Reading a nanobody design run against a pentapeptide repeat protein, one step at a time

The target is a pentapeptide repeat protein from Pseudovibrio, and the binder is a nanobody. Residues are numbered straight along each chain as shown, not by an antibody scheme.

Target sequence: MDLNDLDERLKADCENCAALCCVALAFDKSNVFPFDKEAGEPCRNLETCGTCRIHSSLSTNGYMGCVQFHCHGAGPAVTQELFSGSSWQNQPHLLRPMMEAFWVFLRLQEQVLLLRHAANLPLPDGKQKELHALLEELCPQDGWSWDEYQNLDLAKVSSQVKDWLASLREVLAQP
Starting nanobody: EVQLVESGGGLVQAGGSLRLSCVASGIKIGLKAIAWYRQPPGNERDWVATIFRSGPLYADSVKGRFTVSRDNAKNTLYLQMNSLEPEDTATYYCWDNSNDIWGQGTLVTVSS

Every structure and every outcome below is computed, taken from a structure prediction model's view of the interface, and nothing here has been confirmed at the bench.

Step 1 makes two mutations to the starting nanobody: lysine in place of Arg53 in CDR2, and glutamine in place of Asn97 in CDR3. Arg53 hydrogen-bonds through its backbone to the target's Ser84 and through its side chain to the backbone of the target's Asp142. Asn97 hydrogen-bonds to the target's Gln91. Carrying both mutations, the binder is predicted to be stronger than the starting design, so this pair becomes the baseline. Lys53 keeps the backbone bond to Ser84 but loses the one to Asp142. Gln97 still bonds to Gln91, and now also bonds to Ser86 and packs against it. A likely reason is that glutamine has the same amide as asparagine on a longer arm, though the two mutations were not tested apart.

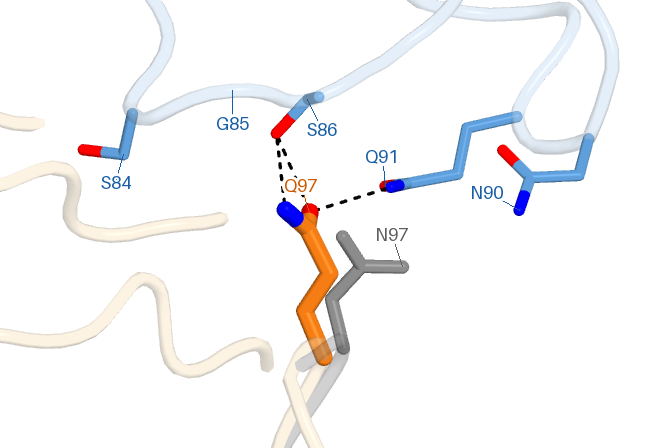
Glutamine in place of the nanobody's Asn97, with the old side chain in gray, the new one in orange and target residues including Ser86 and Gln91 in blue. Here and below, any dashes link polar atoms that lie close in one sampled model; the text counts only contacts that most of the models share.

Step 2 puts lysine in place of Ser54 and proline in place of Gly55, neighbors in CDR2. Ser54 is busy: its side chain hydrogen-bonds to the backbone of the target's Leu82, it packs against Leu82 and Ser145, and its backbone pairs with the backbone of Trp146. Gly55 only grazes Trp146. Introduced into the baseline, the pair produces a large predicted loss in binding to the target, and the baseline stays. The model no longer places either residue confidently, so there are no new contacts to read. Lysine is much longer than serine and charged, which probably suits this close-packed spot poorly, but the proline may share the blame.

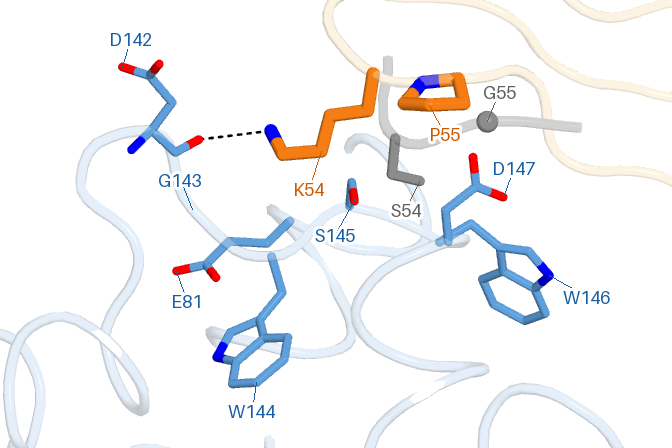
Lysine in place of Ser54 and proline in place of Gly55, shown near the target's Ser145 and Trp146.

Step 3 has histidine in place of Phe52 and glycine in place of Ser54, both in CDR2. Phe52 packs on the target's Phe83, Ser84 and Leu94, while Ser54 makes the contacts just described. So here's the deal with this double variant: it is predicted to bind the target far worse, and the baseline is unchanged. Neither new residue gets a reliable position. Histidine is more polar than phenylalanine and glycine has no hydroxyl to offer, so either change could plausibly hurt; the step can't say which matters more.

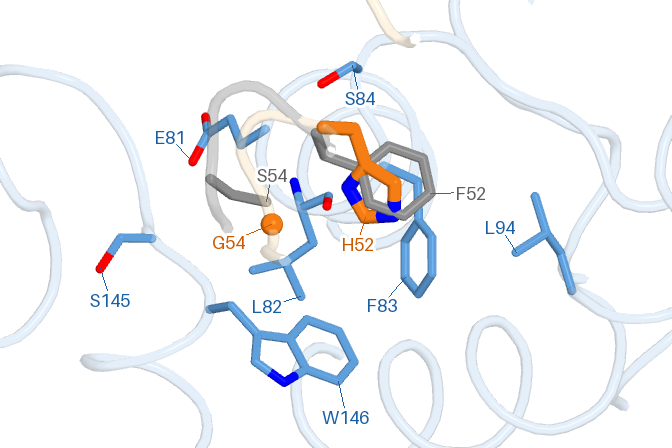
Histidine in place of Phe52 and glycine in place of Ser54, with target residues including Leu82, Phe83 and Leu94.

Step 4 tries glutamine in place of Lys53 in CDR2 and leucine in place of Trp95 in CDR3. Lys53 offers its backbone bond to the target's Ser84, and Trp95 packs on the target's Gln91. The combination is predicted to be strongly unfavorable for binding, and the baseline holds its place. Gln53 keeps the backbone bond to Ser84, but Leu95 hardly reaches Gln91. Nearby, the binder's Tyr37 picks up a hydrogen bond to Gln91, while Gln97 swaps its own bond there for packing and stops packing on Ser86. The likeliest reading is that leucine is too small to replace tryptophan's broad surface.

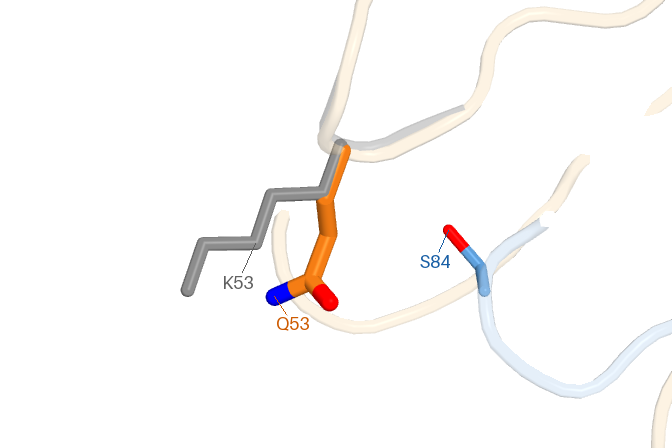
Glutamine in place of Lys53, beside the target's Ser84.

Step 5 places arginine at Gly30 in CDR1 and isoleucine at Gln97 in CDR3. Gly30 has no steady contact with the target. Gln97 hydrogen-bonds to the target's Ser86 and Gln91 and packs on Ser86. As a result of these two mutations, predicted affinity drops sharply, and the baseline carries on. The model finds no dependable placement for either newcomer. Isoleucine's side chain cannot hydrogen-bond, which probably wastes the polar partners at 97, although the added arginine charge can't be ruled out as a contributor.

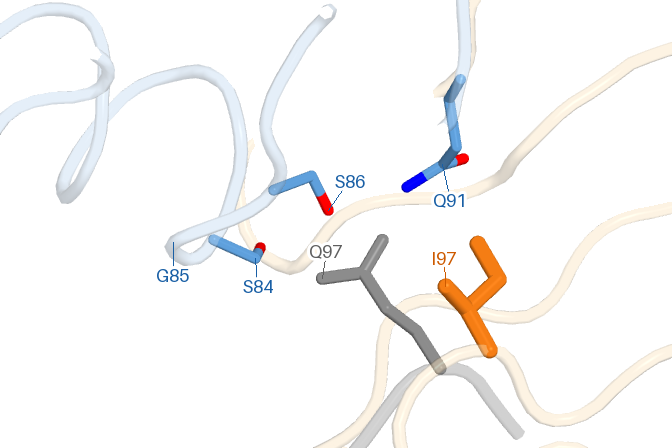
Isoleucine in place of Gln97, near the target's Ser86 and Gln91.

Step 6 introduces threonine in place of Ala33 in CDR1 and threonine in place of Ser54 in CDR2. Ala33 just brushes the target's Ser84 and Ser86; Ser54 has its side-chain bond to Leu82, its packing and its backbone pairing with Trp146. Carrying both threonines, the binder is predicted to be far weaker than the baseline, which is kept. Thr54 retains only its packing on Ser145, and Lys53 loses its backbone bond to Ser84. Phe52 gains packing on Trp146. Threonine still has a hydroxyl, so its extra bulk is the more plausible problem at 54, with Thr33 as a possible accomplice.

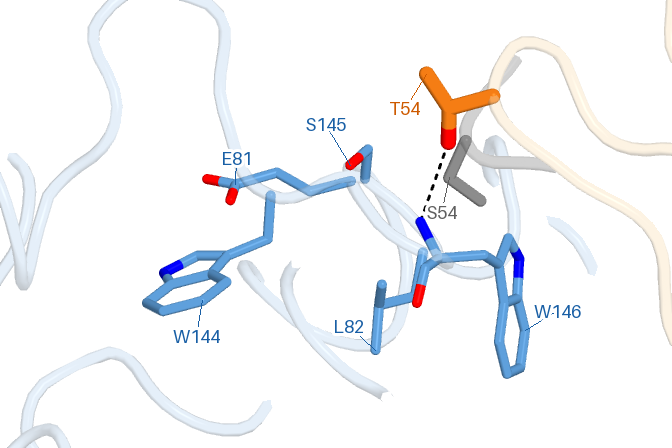
Threonine in place of Ser54, with the target's Leu82, Ser145 and Trp146 nearby.

Step 7 uses serine in place of Leu57 at the far end of CDR2, and tyrosine in place of Trp95 in CDR3. Leu57 packs on the target's Pro97 and Trp146, and Trp95 on Gln91. Introduced into the baseline, the pair produces a large predicted loss in binding, so neither mutation is carried forward. Both positions lose their confident placement. Serine is small and polar where leucine was greasy, and tyrosine is smaller than tryptophan, so both sites probably give up contact surface.

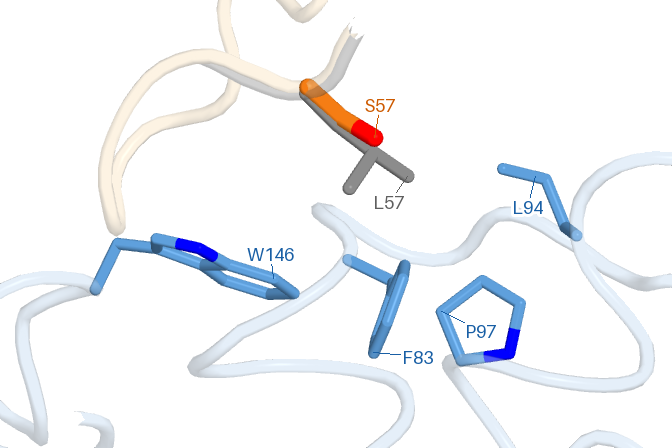
Serine in place of Leu57, laid onto the earlier design's pose, with the target's Pro97 and Trp146.

Step 8 combines glutamate in place of Ser54 with phenylalanine in place of Pro56, again in CDR2. Ser54 contacts Leu82, Ser145 and Trp146 as before, and Pro56 only skims Trp146. So here's the deal with this variant: the model expects it to bind the target much worse, and the baseline remains. Glu54 keeps its packing on Ser145 and the backbone pairing with Trp146, but loses the side-chain bond to Leu82's backbone. Phe56 touches Trp146 no more than proline did. Phe52 now packs on Trp146 and Gln97 on Gln91, without rescuing the prediction. Glutamate's size and negative charge probably fit poorly where a small neutral serine sat.

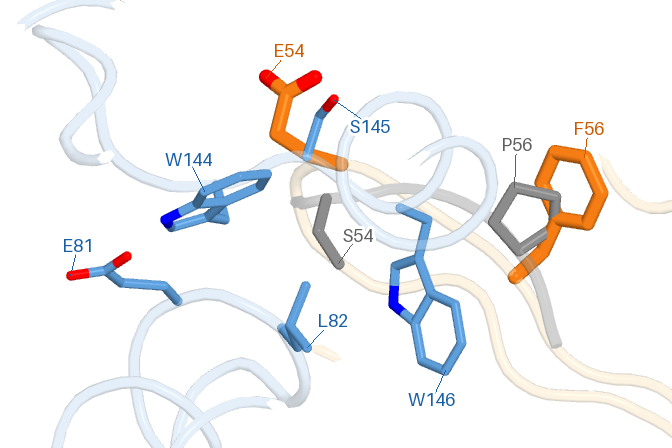
Glutamate in place of Ser54 and phenylalanine in place of Pro56, near the target's Leu82, Ser145 and Trp146.

Step 9 has threonine in place of Lys53 and glutamine in place of Ser54. Lys53 supplies the backbone bond to Ser84, next to Ser54's cluster of contacts. Together these mutations are predicted to be highly unfavorable for binding, leaving the baseline as it was. The model can't settle either side chain against the target. Glutamine is polar and uncharged like serine but considerably larger, which points to size as a likely issue at 54; the effect of Thr53 can't be separated out.

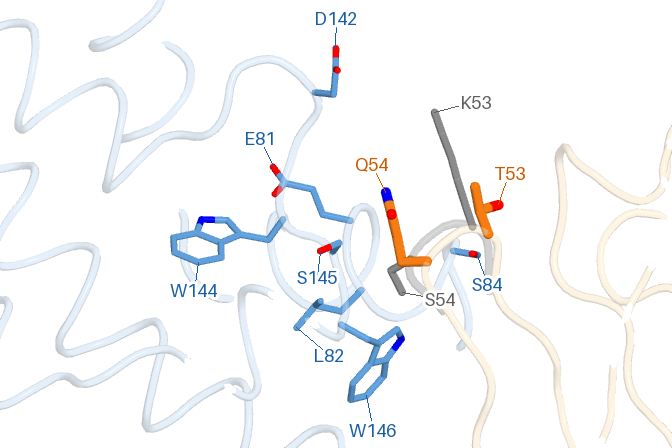
Threonine in place of Lys53 and glutamine in place of Ser54, near the target's Leu82, Ser84 and Trp146.

Step 10 pairs histidine in place of Phe52 with phenylalanine in place of Leu57. Phe52 packs on Phe83, Ser84 and Leu94 of the target, and Leu57 on Pro97 and Trp146. As a result of the two mutations, affinity is predicted to fall a long way, and the baseline stays put. Neither residue ends up in a trustworthy position. Histidine is probably too polar for the greasy neighbors of 52, while phenylalanine may be too bulky for the spot leucine fills.

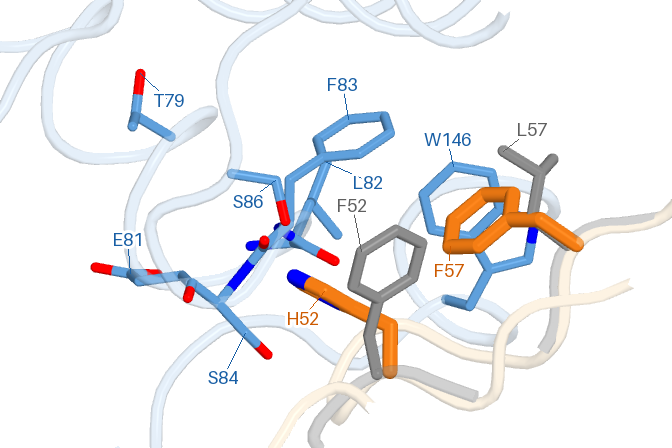
Histidine in place of Phe52 and phenylalanine in place of Leu57, laid onto the earlier design's pose, with target residues including Phe83 and Trp146.

Step 11 sets glycine in place of Ser54 alongside phenylalanine in place of Leu57. The residues being replaced are the serine that bonds to Leu82's backbone and the leucine that packs on Pro97 and Trp146. Carrying this pair, the binder is predicted to be much weaker than the baseline, which is retained. Again there is no confident placement for either one. Glycine cannot make serine's side-chain hydrogen bond, a plausible part of the loss, but Phe57 changes at the same time.

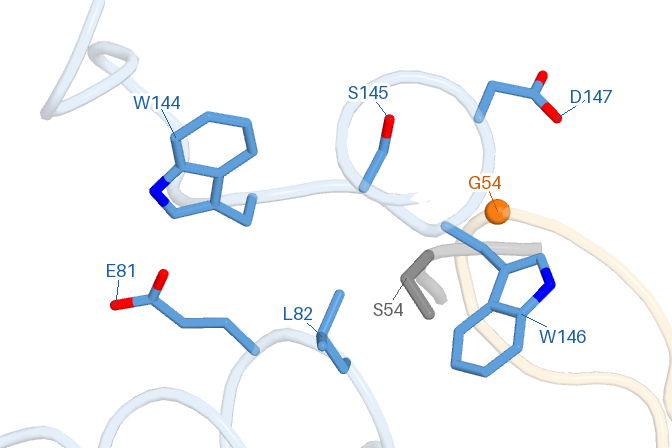
Glycine in place of Ser54, near the target's Leu82, Ser145 and Trp146.

Step 12 moves to leucine in place of Ile29 in CDR1 and aspartate in place of Ser98 in CDR3. Neither original residue has a steady contact with the target. Introduced into the baseline, the pair produces a predicted gain in binding, and both mutations join the baseline. The new residues don't touch the target steadily either. Elsewhere, Lys32 in CDR1 gains a backbone hydrogen bond to the target's Ser84, while Trp47 loses its hydrogen bond to His93 and Gln97 stops packing on Ser86. With contacts both won and lost, the interface doesn't clearly explain the gain.

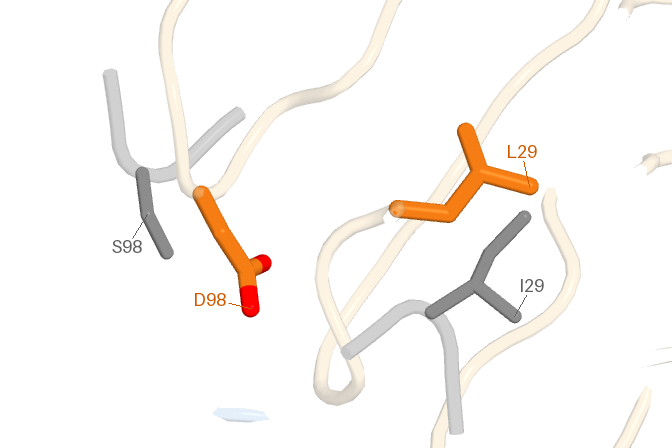
Leucine in place of Ile29 and aspartate in place of Ser98, with no target residue close enough to be drawn.

Step 13 tests serine in place of Ala33 in CDR1 and arginine in place of Asn99 in CDR3. Ala33 lightly touches the target's Ser86, and Asn99 has no steady contact. So here's the deal with this double variant: it is predicted to bind the target far worse, and the baseline is kept. Ser33 only grazes Ser84, Arg99 finds no steady partner, and Lys32 loses its backbone bond to Ser84. Serine adds a polar group where alanine had none, which may disturb that part of CDR1, but the bulky charge at 99 is an equally open suspect.

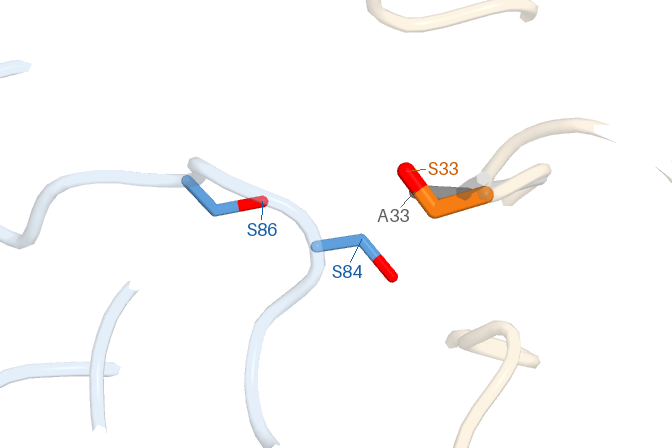
Serine in place of Ala33, near the target's Ser84 and Ser86.

Step 14 brings isoleucine in at two places, replacing Leu57 in CDR2 and Gln97 in CDR3. Leu57 packs on Pro97 and Trp146; Gln97 hydrogen-bonds to Ser86 and Gln91. This pair is predicted to be very unfavorable for binding, and the baseline is untouched. Ile57 still packs on Trp146 but not on Pro97, and Ile97 has only a faint touch on Gln91. Trp47 regains its bond to His93, and Phe52 packs on Ser84, yet the prediction stays poor. The lost hydrogen bonds at 97 are a likely cause, since isoleucine's side chain can't form them.

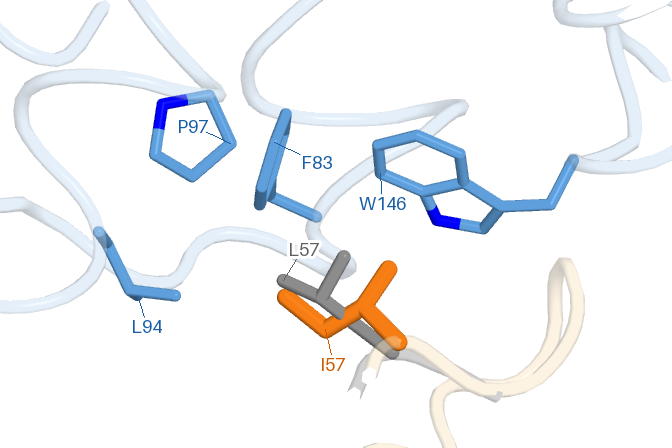
Isoleucine in place of Leu57, with the target's Pro97 and Trp146.

Step 15 takes glycine in place of Phe52 and lysine in place of Pro56, both in CDR2. Phe52 packs on the target's Phe83 and Leu94, and Pro56 barely meets Trp146. As a result of these mutations, predicted affinity decreases greatly, so the baseline stands. No reliable placement emerges for either residue. Glycine has no side chain to cover Phe83 and Leu94, which probably matters, though Lys56 may add to the damage.

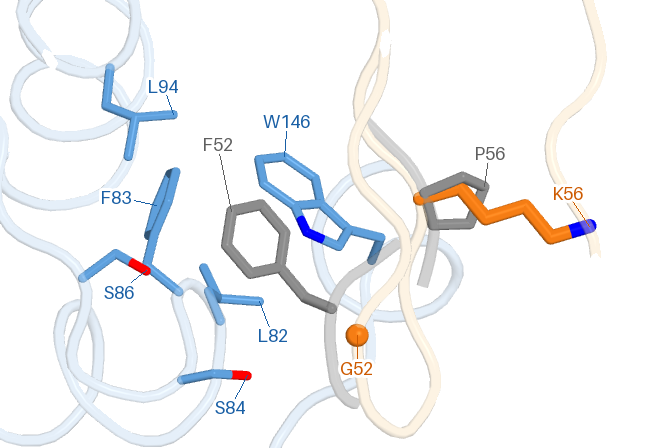
Glycine in place of Phe52 and lysine in place of Pro56, laid onto the earlier design's pose, with target residues including Phe83, Leu94 and Trp146.

The best design is therefore the one from step 12, carrying Lys53, Gln97, Leu29 and Asp98. It is predicted to be a far stronger binder than the starting nanobody.

Best design: EVQLVESGGGLVQAGGSLRLSCVASGIKLGLKAIAWYRQPPGNERDWVATIFKSGPLYADSVKGRFTVSRDNAKNTLYLQMNSLEPEDTATYYCWDQDNDIWGQGTLVTVSS

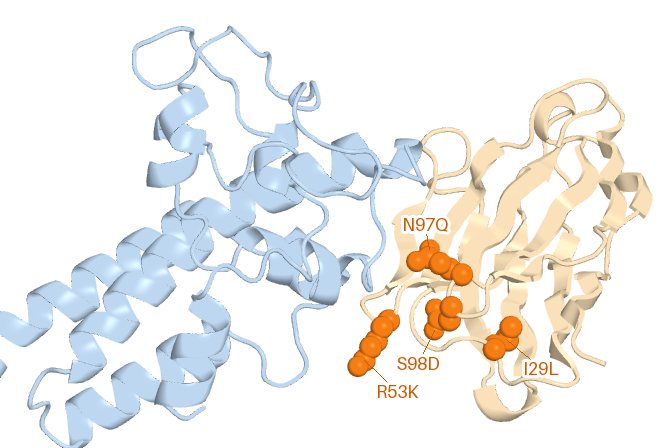
The whole final complex, with the target in pale blue, the nanobody in pale orange and the side chains that differ from the start as orange spheres.

So what does this target want from a binder? The predictions favor a CDR2 that keeps three side chains. Position 52 wants a large greasy aromatic against Phe83 and Leu94; histidine and glycine both appear only in losing pairs. Position 54 wants something small with a hydroxyl, as serine has. Lysine, glycine, threonine, glutamate and glutamine all come with large predicted losses, so avoid bulk, charge, or an empty site there. Position 57 wants leucine against Pro97 and Trp146, with serine, phenylalanine and isoleucine all in losing pairs.

In CDR3, position 97 favors a long side chain that can hydrogen-bond to Ser86 and Gln91, so glutamine suits it and isoleucine looks like one to avoid. Position 95 favors tryptophan's broad surface over Gln91, as leucine and tyrosine both sit in losing pairs. At 53, the backbone bond to Ser84 is the recurring contact; lysine is in the best design, but its side chain has no clear role. Ala33 is best left small and nonpolar. Because every step changed two residues, these are strong hints rather than isolated effects, and the gain from Leu29 and Asp98 is a reminder that some predicted improvements come without an obvious contact behind them.